The target was the stress-response A/B barrel domain-containing protein from an unclassified member of the Acidobacteriota.

Target sequence: MIRHIVLFNLKPDLEAADRDWLFGQIQGLGKIASARRLAINRLLDPREGWYKERISAEYGWALTMEFDDEDGLYAYQKDPQHVTVAAEIRKRVTNIKVVDFVNVTTFAG

Starting antibody, heavy-chain and light-chain variable domains: VH: EVQLVESGGGLVQPGGSLRLSCAASGFTISEYSTHWVRQAPGKGLEWVAYIHVNLGMNDYADSVKGRFTISADTSKNTAYLQMNSLRAEDTAVYYCSRFTWIVETKKLEAYWGQGTLVTVSS VL: DIQMTQSPSSLSASVGDRVTITCRASQAINFLLAWYQQKPGKAPKLLIYAADDLESGVPSRFSGSGSGTDFTLTISSLQPEDFATYYCQSFNFRGTFGQGTKVEIK

Predicted starting complex, target first:
């Protein structure tokens, strides 16, 4: 299982309607056949000040996705819908970072 | 089973206020966007507002901005629409709805309540 | 803001006719479009999701097509029970609707 994580900040002047449009485009990436999970995540504003000082606040948002394997990840990356949506994301963010993790072990909760 | 049940509609004078409730069951309301959609008599569907508690996001149609406030009480699994400064054109059946794209199944799940009538009349 | 424009606003057709309803989005919405049928006094019923996917239990005479900004709902052979108003809806977090198309049976 591949965990694909996109950390980003929206442009500060982005209108709510354009943000909602962009998040709809991101939601639509879930139609791509190899995508197993997709979530938009907001940076936690910690209730405890001591904890807030310990964590990074560099990115306000995260897109998280899961794929079964690298074949699924590359099929997603090459999909014309992803290419289009990635370009629209880049127009509306100030900074972005992508990291991909391979699941080593899952602990039952 | 997913259910949405609206309440709080009624007759109110222009300039008055009403608060609509949307009680959700079968899912946790904070995890999804909850919408209000209205339909005036003989007219089309008009999206009014949404709230997504966990994302800290909400927005309104231009026709209601500044007059209506959407909120949610997660402990009661209920969304609310506070309607102030009501006008005759706000007369409609108000639906609570959930429109969710489910990535795992590649399906849209669309749920509607039965609606609650709001009449704004002298 | 995304505007959804349906055409026509109303039409009359005979049983057995092919009916086509179009929906245009003011911005690209890719496949994030749904079609609903609504009969008087009822909540809308989902027909088509993701532009072209048929909801379970919906007759196969209904089909959807399109991507990006231009979308079409087709009824291949109109039946008497298809008298209704049809709406398109985008799902870009805002659930914006088209103004509706009323289909009348002659």
């Amino acid at each position: 299982m591949i965990r694909h994580i996109v950390l980003f900040n929206l442009k500060p002047d982005l209108e709510a309607a354009d943000r909602d449009w962009l998040f709809g485009q991101i939601q639509g990436l879930g139609k791509i056949a190899s995508a197993r999970r997709l979530a938009i995540n907001r940076l936690l504003d910690p209730r405890e000040g001591w904890y807030k000082e310990r964590i990074s606040a560099e990115y306000g948002w995260a897109l998280t996705m899961e794929f079964d394997d690298e074949d699924g990840l590359y099929a997603y990356q090459k999909d014309p819908q992803h290419v289009t949506v990635a370009a629209e994301i880049r127009k509306r963010v100030t900074n972005i970072k992508v990291v991909d993790f391979v699941n080593v072990t899952t602990f039952a909760g | 089973e997913v259910q949405l049940v609206e309440s709080g509609g009624g007759l109110v004078q222009p300039g008055g206020s009403l608060r609509l409730s949307c009680a959700a069951s079968g899912f946790t309301i904070s995890e999804y966007s909850t919408h209000w959609v209205r339909q005036a008599p003989g007219k089309g569907l008009e999206w009014v507002a949404y709230i997504h508690v966990n994302l800290g996001m909400n927005d309104y149609a231009d026709s209601v901005k500044g007059r209506f406030t959407i909120s949610a009480d997660t402990s009661k699994n209920t969304a609310y629409l506070q309607m102030n400064s009501l006008r005759a054109e706000d007369t409609a059946v108000y639906y609570c709805s959930r429109f969710t794209w489910i990535v795992e199944t590649k399906k849209l799940e669309a749920y509607w309540g039965q609606g609650t009538l709001v009449t704004v009349s002298s | 803001d995304i505007q959804m424009t349906q055409s026509p606003s109303s039409l009359s057709a005979s049983v057995g006719d092919r009916v086509t309803i179009t929906c245009r989005a003011s911005q690209a919405i890719n496949f994030l479009l749904a079609w609903y049928q609504q009969k008087p006094g009822k909540a809308p019923k989902l027909l088509i999701y993701a532009a072209d996917d048929l909801e379970s239990g919906v007759p196969s005479r209904f089909s959807g097509s399109g991507s990006g900004t231009d979308f079409t709902l087709t009824i291949s052979s109109l039946q008497p029970e298809d008298f209704a108003t049809y709406y398109c809806q985008s799902f870009n977090f805002r659930g914006t609707f088209g103004q509706g198309t009323k289909v009348e049976i002659k």

None of the antibodies described here was made or assayed; their structures, like their effects on binding, are computed predictions.

Trial 1 combined three heavy-chain changes in CDR-H2, Y50M, L55I and G56W, with light-chain F93D in CDR-L3 (residues are numbered sequentially along each chain). Together they were predicted to impair binding, and the starting antibody remained the reference. Neither design was modelled in a dependable pose, so no contacts can be assigned to the four positions and the interface offers no explanation.

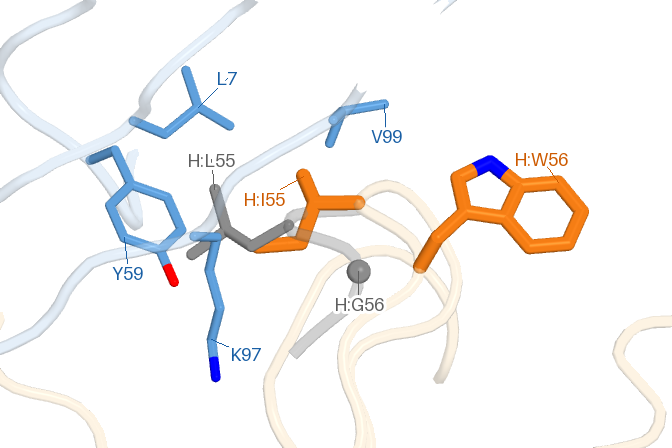
Heavy-chain L55I and G56W, with the old binder laid onto the new pose: old side chains in gray, new ones in orange, and the target's L7, Y59, K97 and V99 in blue. These views use one predicted model apiece and draw its polar contacts as dashes; the text counts only contacts that most of the models share.

Trial 2 made one change, heavy-chain K106W in CDR-H3, which ranked lower than the reference and was not kept. It exchanged a flexible, positively charged side chain for a large aromatic one. With the pose still uncertain on both sides of the comparison, what K106 did at the interface could not be read, and the cause stays open.

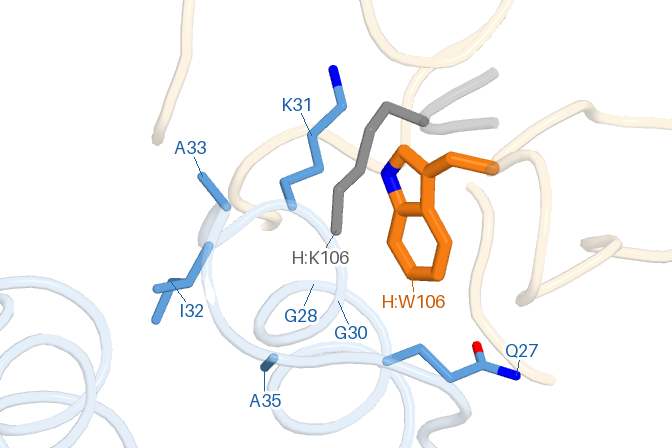
Heavy-chain K106W near the target's Q27, G28, G30, K31, I32, A33 and A35.

Trial 3 joined heavy-chain M57R in CDR-H2 to light-chain F31V in CDR-L1 and light-chain A50P and D52N in CDR-L2. The set was less likely to bind, by the model, and was dropped. It added a positive charge at 57, removed an aromatic ring at 31 and removed a negative charge at 52, but without a trustworthy pose none of these can be singled out.

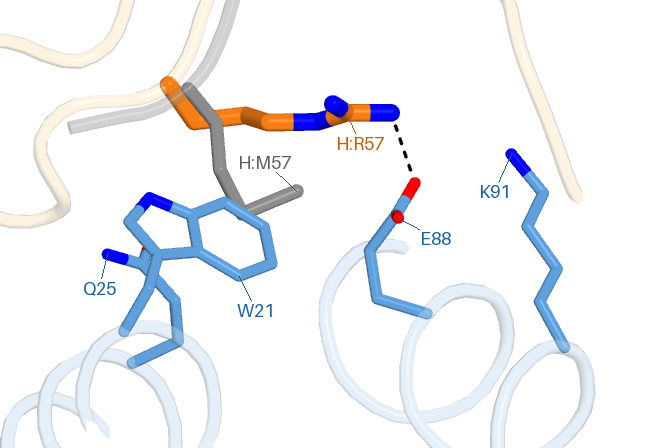
Heavy-chain M57R, with the old binder laid onto the new pose, and the target's W21, Q25, E88 and K91.

Trial 4 brought together heavy-chain G56R and M57F in CDR-H2, heavy-chain W101F in CDR-H3 and light-chain N92G in CDR-L3. This combination was predicted to improve binding, and all four changes were carried into the new reference. Contacts could now be assigned. F57 lay against the target's R19, F23 and W61, and F101 against its Q27 and K31, while light-chain G92 made only slight contact with G24 and Q27. R56 packed on the target's R42 despite the like charges. The aromatic ring at 57 probably suits a patch containing F23 and W61, though the trial does not separate the four contributions.

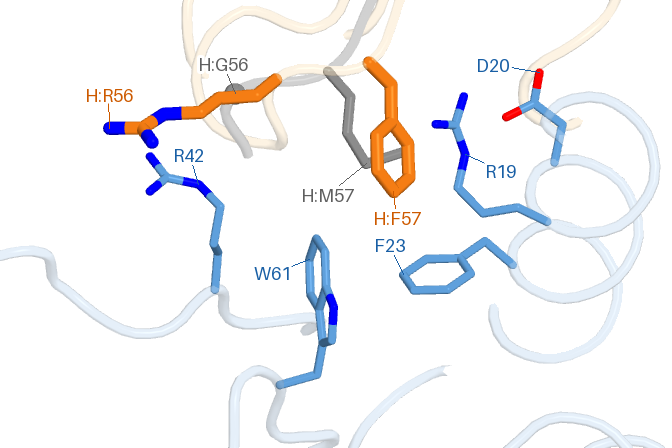
Heavy-chain M57F and G56R beside the target's R19, D20, F23, R42 and W61.

Trial 5 paired heavy-chain L55I in CDR-H2 with heavy-chain E104D in CDR-H3. The pair was expected to reduce affinity, so the reference stood. In it, L55 packed on the target's W61, and E104 formed a salt bridge with the target's R37. Neither contact could be confirmed afterwards. Aspartate keeps the negative charge but is shorter, and may reach R37 less well; the share owed to L55I is unknown.

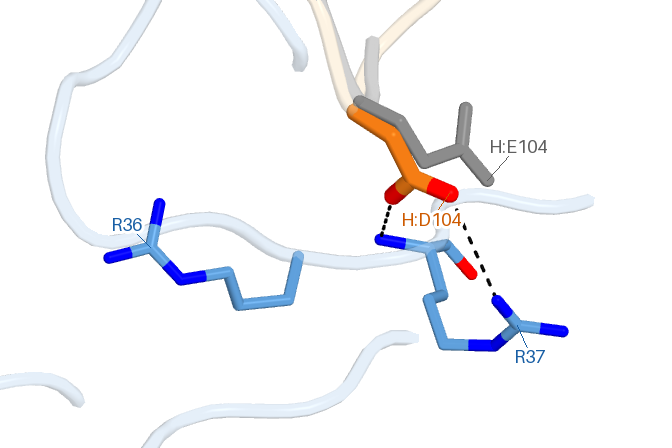
Heavy-chain E104D and the target's R36 and R37.

Trial 6 tested heavy-chain F57D in CDR-H2 with light-chain G92S in CDR-L3. The complex was predicted to be strongly destabilized, and both changes were discarded. F57 had covered the target's R19, F23 and W61; light-chain G92 had only grazed G24 and Q27. No reliable contacts remained at either position. A small charged side chain is likely a poor substitute for a ring against F23 and W61, although G92S may also have contributed.

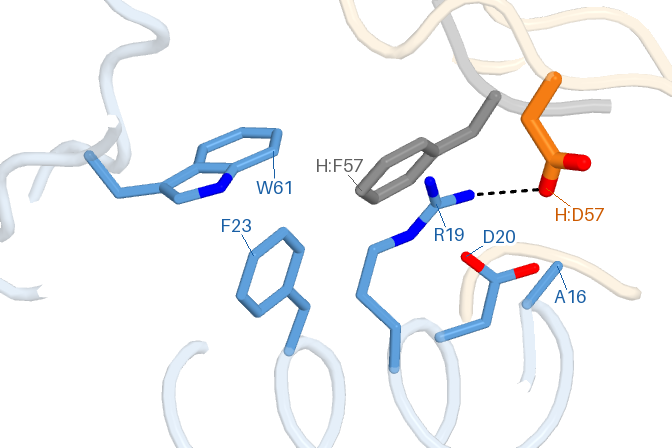
Heavy-chain F57D and the target's A16, R19, D20, F23 and W61.

Trial 7 made two light-chain changes, F31H in CDR-L1 and F91Y in CDR-L3. The pair ranked higher than the reference, and both were kept. F31 had packed on the target's G28, K31 and Q81. H31 still packed on G28 and K31, and its side chain added a hydrogen bond to the backbone of G28, a polar contact that phenylalanine cannot make and a plausible source of the gain. Position 91 touched the target's Q27 only lightly before and after. A salt bridge from light-chain D52 to K31 was lost.

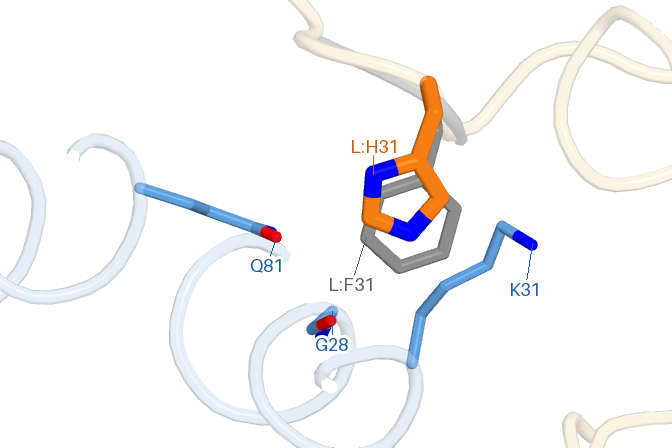
Light-chain F31H and the target's G28, K31 and Q81.

Trial 8 changed heavy-chain S33 in CDR-H1 to N. This single change was predicted to improve binding by a large margin and became part of the reference. Neither side chain held a steady contact with the target, so any effect was presumably indirect. Elsewhere, light-chain R94 came to pack on the target's A17, while heavy-chain F101 lost its packing on Q27 and light-chain L32 its packing on G24. These shifts do not clearly account for so large a gain.

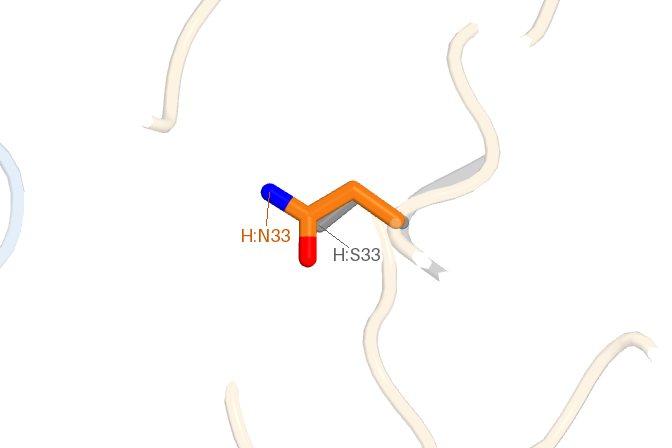
Heavy-chain S33N, with no target residue close enough to be drawn.

Trial 9 combined heavy-chain N58V in CDR-H2 with light-chain Q27M and I29R in CDR-L1 and light-chain G92L in CDR-L3. By the model the result was far less likely to bind, and the reference was unchanged. Light-chain Q27 had packed on the target's W21; the other three made only marginal contacts, N58 with R19, I29 with Q25, and G92 with G24 and Q27. None survived in a dependable pose. The added bulk at 92 may have crowded a close approach, but the changes were not separated.

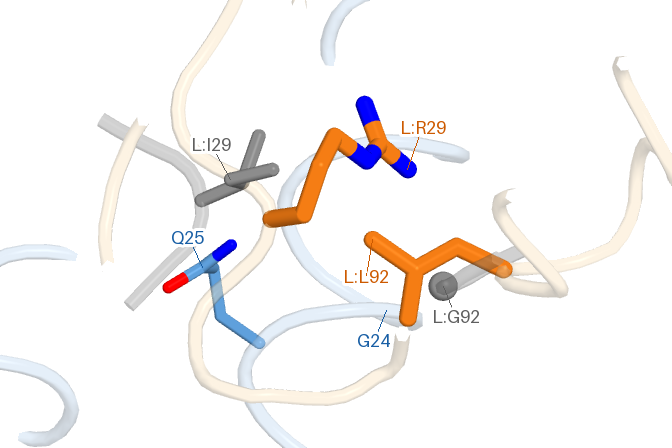
Light-chain G92L and I29R with the target's G24 and Q25.

Trial 10 put heavy-chain V103Y in CDR-H3 together with light-chain H31T in CDR-L1. It was expected to reduce affinity greatly, and neither change was retained. V103 had packed on the target's G30, A35 and R37, and H31 on G28 and K31; both sets of contacts became uncertain. Tyrosine is much larger than valine and may not fit the same space, but the loss of histidine is an equally open explanation.

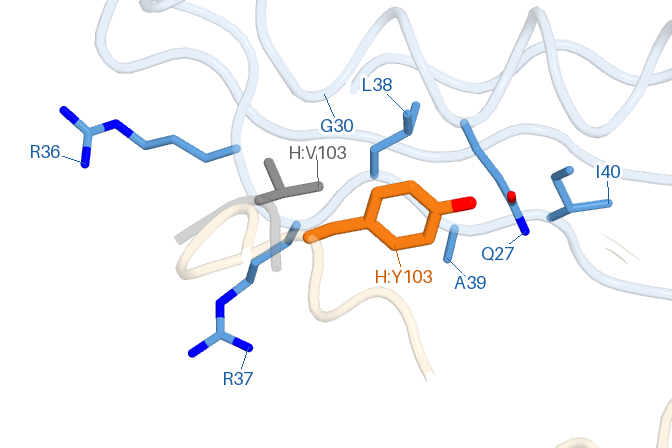
Heavy-chain V103Y and the target's Q27, G30, R36, R37, L38, A39 and I40.

Trial 11 grouped heavy-chain E104V in CDR-H3 with light-chain N30S and H31F in CDR-L1 and light-chain D53T in CDR-L2. The group ranked far lower and was rejected. In the reference, E104 bridged to the target's R37 and light-chain D53 to its K31, while N30 packed on Q81 and H31 on G28 and K31. Two of the changes removed negative charges that had faced positive target residues, a likely part of the penalty.

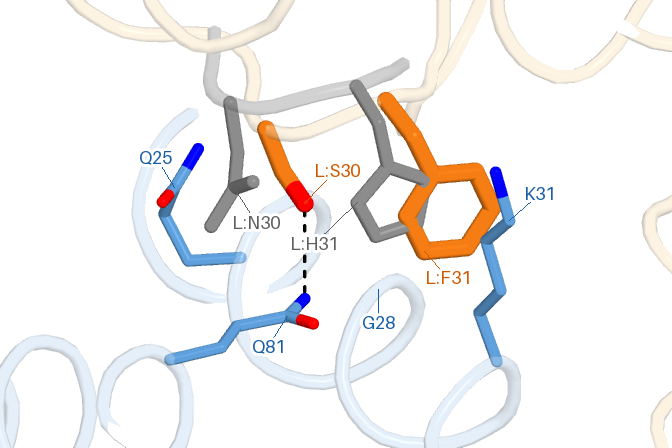
Light-chain H31F and N30S with the target's Q25, G28, K31 and Q81.

Trial 12 joined heavy-chain Y50L and F57L in CDR-H2 to light-chain D53K in CDR-L2 and R94S in CDR-L3. It was predicted to impair binding severely, leaving the reference in place. Y50 had hydrogen-bonded to the target's R19 and D20, F57 had packed on R19, F23 and W61, D53 had bridged to K31, and R94 had bridged to D20 while packing on A17. Leucine cannot replace the tyrosine's hydrogen bonds, and D53K set a positive charge opposite another; the damage could have come from any of the four.

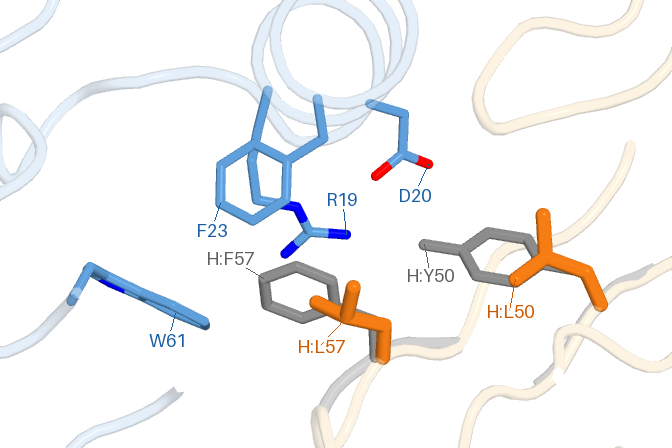
Heavy-chain F57L and Y50L, laid onto the earlier design's pose, with the target's R19, D20, F23 and W61.

Trial 13 introduced four heavy-chain changes, F57W and N58S in CDR-H2 and F101W and V103L in CDR-H3. The complex was again predicted to be much less stable, and the reference was kept. Yet many contacts persisted: W57 covered the same R19, F23 and W61, W101 reached the target's Q27 and G30 as well as K31, and L103 packed on G30, R36, R37 and L38. Light-chain D52 regained a salt bridge with K31. Against this, R56 no longer packed on R42, E104 lost its salt bridge with R37, and K106 its packing on K31. The larger side chains may have displaced these neighbours.

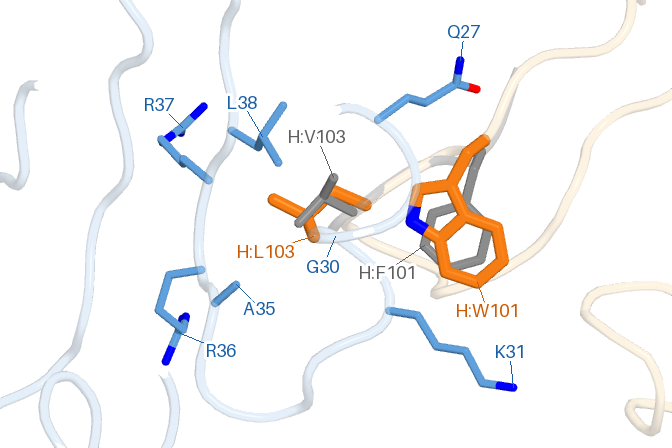
Heavy-chain V103L and F101W with the target's Q27, G30, K31, A35, R36, R37 and L38.

Trial 14 tried heavy-chain Y50R and F57Q in CDR-H2, heavy-chain K106N in CDR-H3 and light-chain D53E in CDR-L2. Modelled affinity fell sharply, and nothing was carried forward. Besides the contacts of Y50, F57 and D53 already described, this removed K106, whose side chain hydrogen-bonded to the backbone of the target's G30, I32 and A35 and packed on K31 and A33. Asparagine is shorter and probably cannot span the same group of contacts. D53E preserved the charge, but its bridge to K31 could not be confirmed.

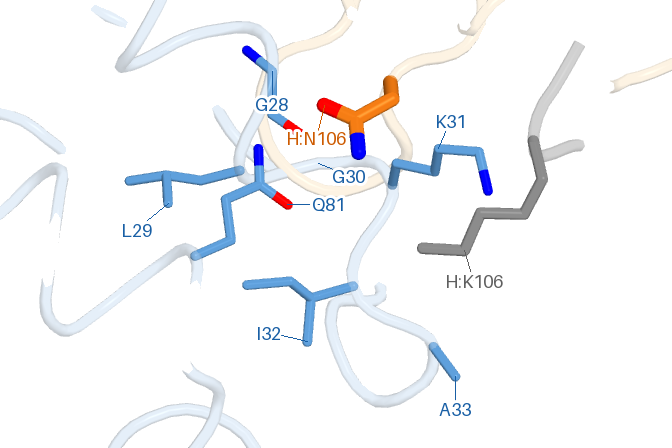
Heavy-chain K106N, laid onto the earlier design's pose, with the target's G28, L29, G30, K31, I32, A33 and Q81.

Trial 15 combined heavy-chain Y50W and L55I in CDR-H2 with heavy-chain F101M and E104M in CDR-H3. The model ranked it far below the reference, which was retained. The contacts at stake were Y50 with the target's R19 and D20, L55 with W61, F101 with K31, and E104 with R37. None could be placed with confidence afterwards. Methionine cannot form the salt bridge that glutamate made, which may explain part of the loss.

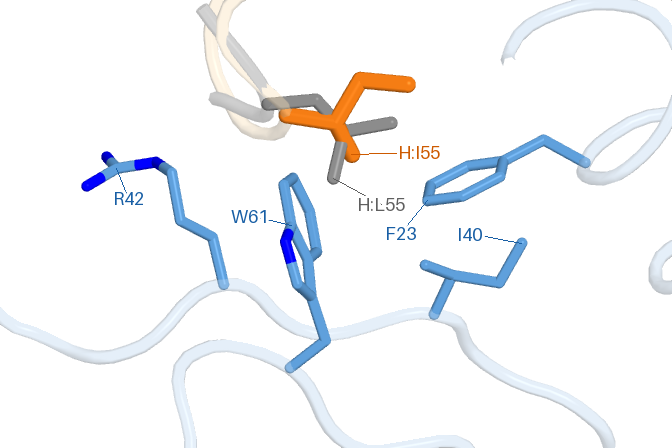
Heavy-chain L55I, laid onto the earlier design's pose, with the target's F23, I40, R42 and W61.

Trial 16 changed only light-chain H31 in CDR-L1, to Q. This was predicted to weaken binding greatly, and H31 stayed. The histidine had packed on the target's G28 and K31; the glutamine made only light contact with K31 and Q81. Heavy-chain F101 gained packing on Q27, heavy-chain V103 on L38 and light-chain L32 on G24, but heavy-chain K106 lost its packing on K31. Being polar was evidently not enough here, and the histidine ring probably matters.

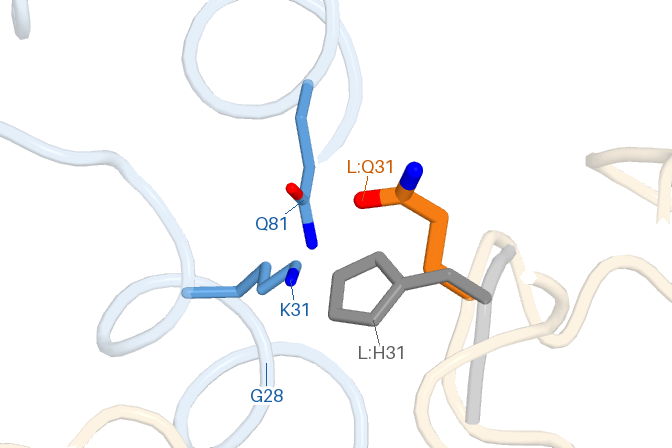
Light-chain H31Q and the target's G28, K31 and Q81.

Trial 17 replaced light-chain R94 in CDR-L3 with K. Binding was predicted to be impaired, and R94 was kept. K94 preserved the salt bridge with the target's D20 and the packing on it, but lost the packing on A17, while heavy-chain V103 gained contact with L38. Since the charge was unchanged, the arginine's larger end group is the likelier source of its advantage.

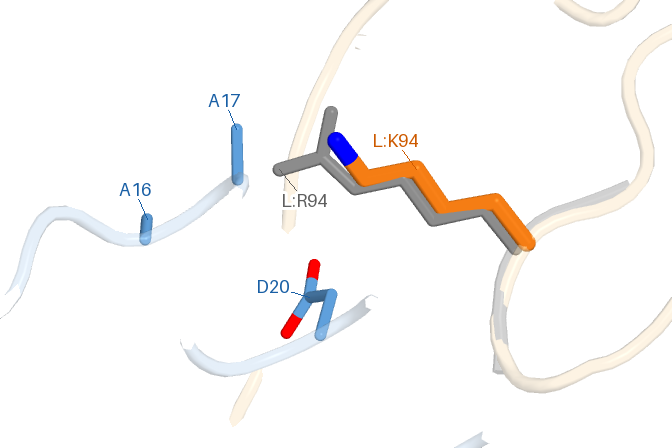
Light-chain R94K and the target's A16, A17 and D20.

The best design overall was therefore the reference set in trial 8, carrying heavy-chain S33N, G56R, M57F and W101F and light-chain F31H, F91Y and N92G. It ranked far above the starting antibody, with moderate confidence in its modelled interface.

Best design, heavy-chain and light-chain variable domains: VH: EVQLVESGGGLVQPGGSLRLSCAASGFTISEYNTHWVRQAPGKGLEWVAYIHVNLRFNDYADSVKGRFTISADTSKNTAYLQMNSLRAEDTAVYYCSRFTFIVETKKLEAYWGQGTLVTVSS VL: DIQMTQSPSSLSASVGDRVTITCRASQAINHLLAWYQQKPGKAPKLLIYAADDLESGVPSRFSGSGSGTDFTLTISSLQPEDFATYYCQSYGFRGTFGQGTKVEIK

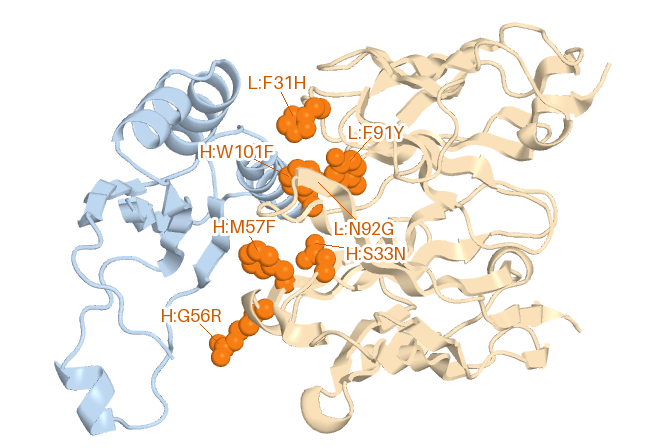
The whole complex, with the target in pale blue, the binder in pale orange and the side chains that differ from the start as orange spheres.

For this target, the predictions favor an aromatic side chain at heavy-chain 57, against R19, F23 and W61. Phenylalanine is the best supported, since D, L, Q and W all appeared in losing sets. They also favor keeping tyrosine at heavy-chain 50, facing R19 and D20, and leucine at 55, against W61. In CDR-H3, they favor a compact valine at 103, glutamate at 104 to pair with R37, and lysine at 106 to reach the backbone around G30 to A35. Most of this heavy-chain evidence comes from combined changes, so each preference is provisional; K106W did lose alone, but before a clear pose existed.

On the light chain, the single changes speak more plainly: histidine is preferred to glutamine at 31, near G28 and K31, and arginine to lysine at 94, near A17 and D20. Aspartate at 53 suits K31, and glycine at 92 suits the close approach to G24 and Q27, though both were tested only in company. Heavy-chain N33 is favored without a contact to explain it. The predictions advise against giving up charges that pair with R37, K31 or D20, and against assuming that larger side chains or more contacts will mean tighter binding.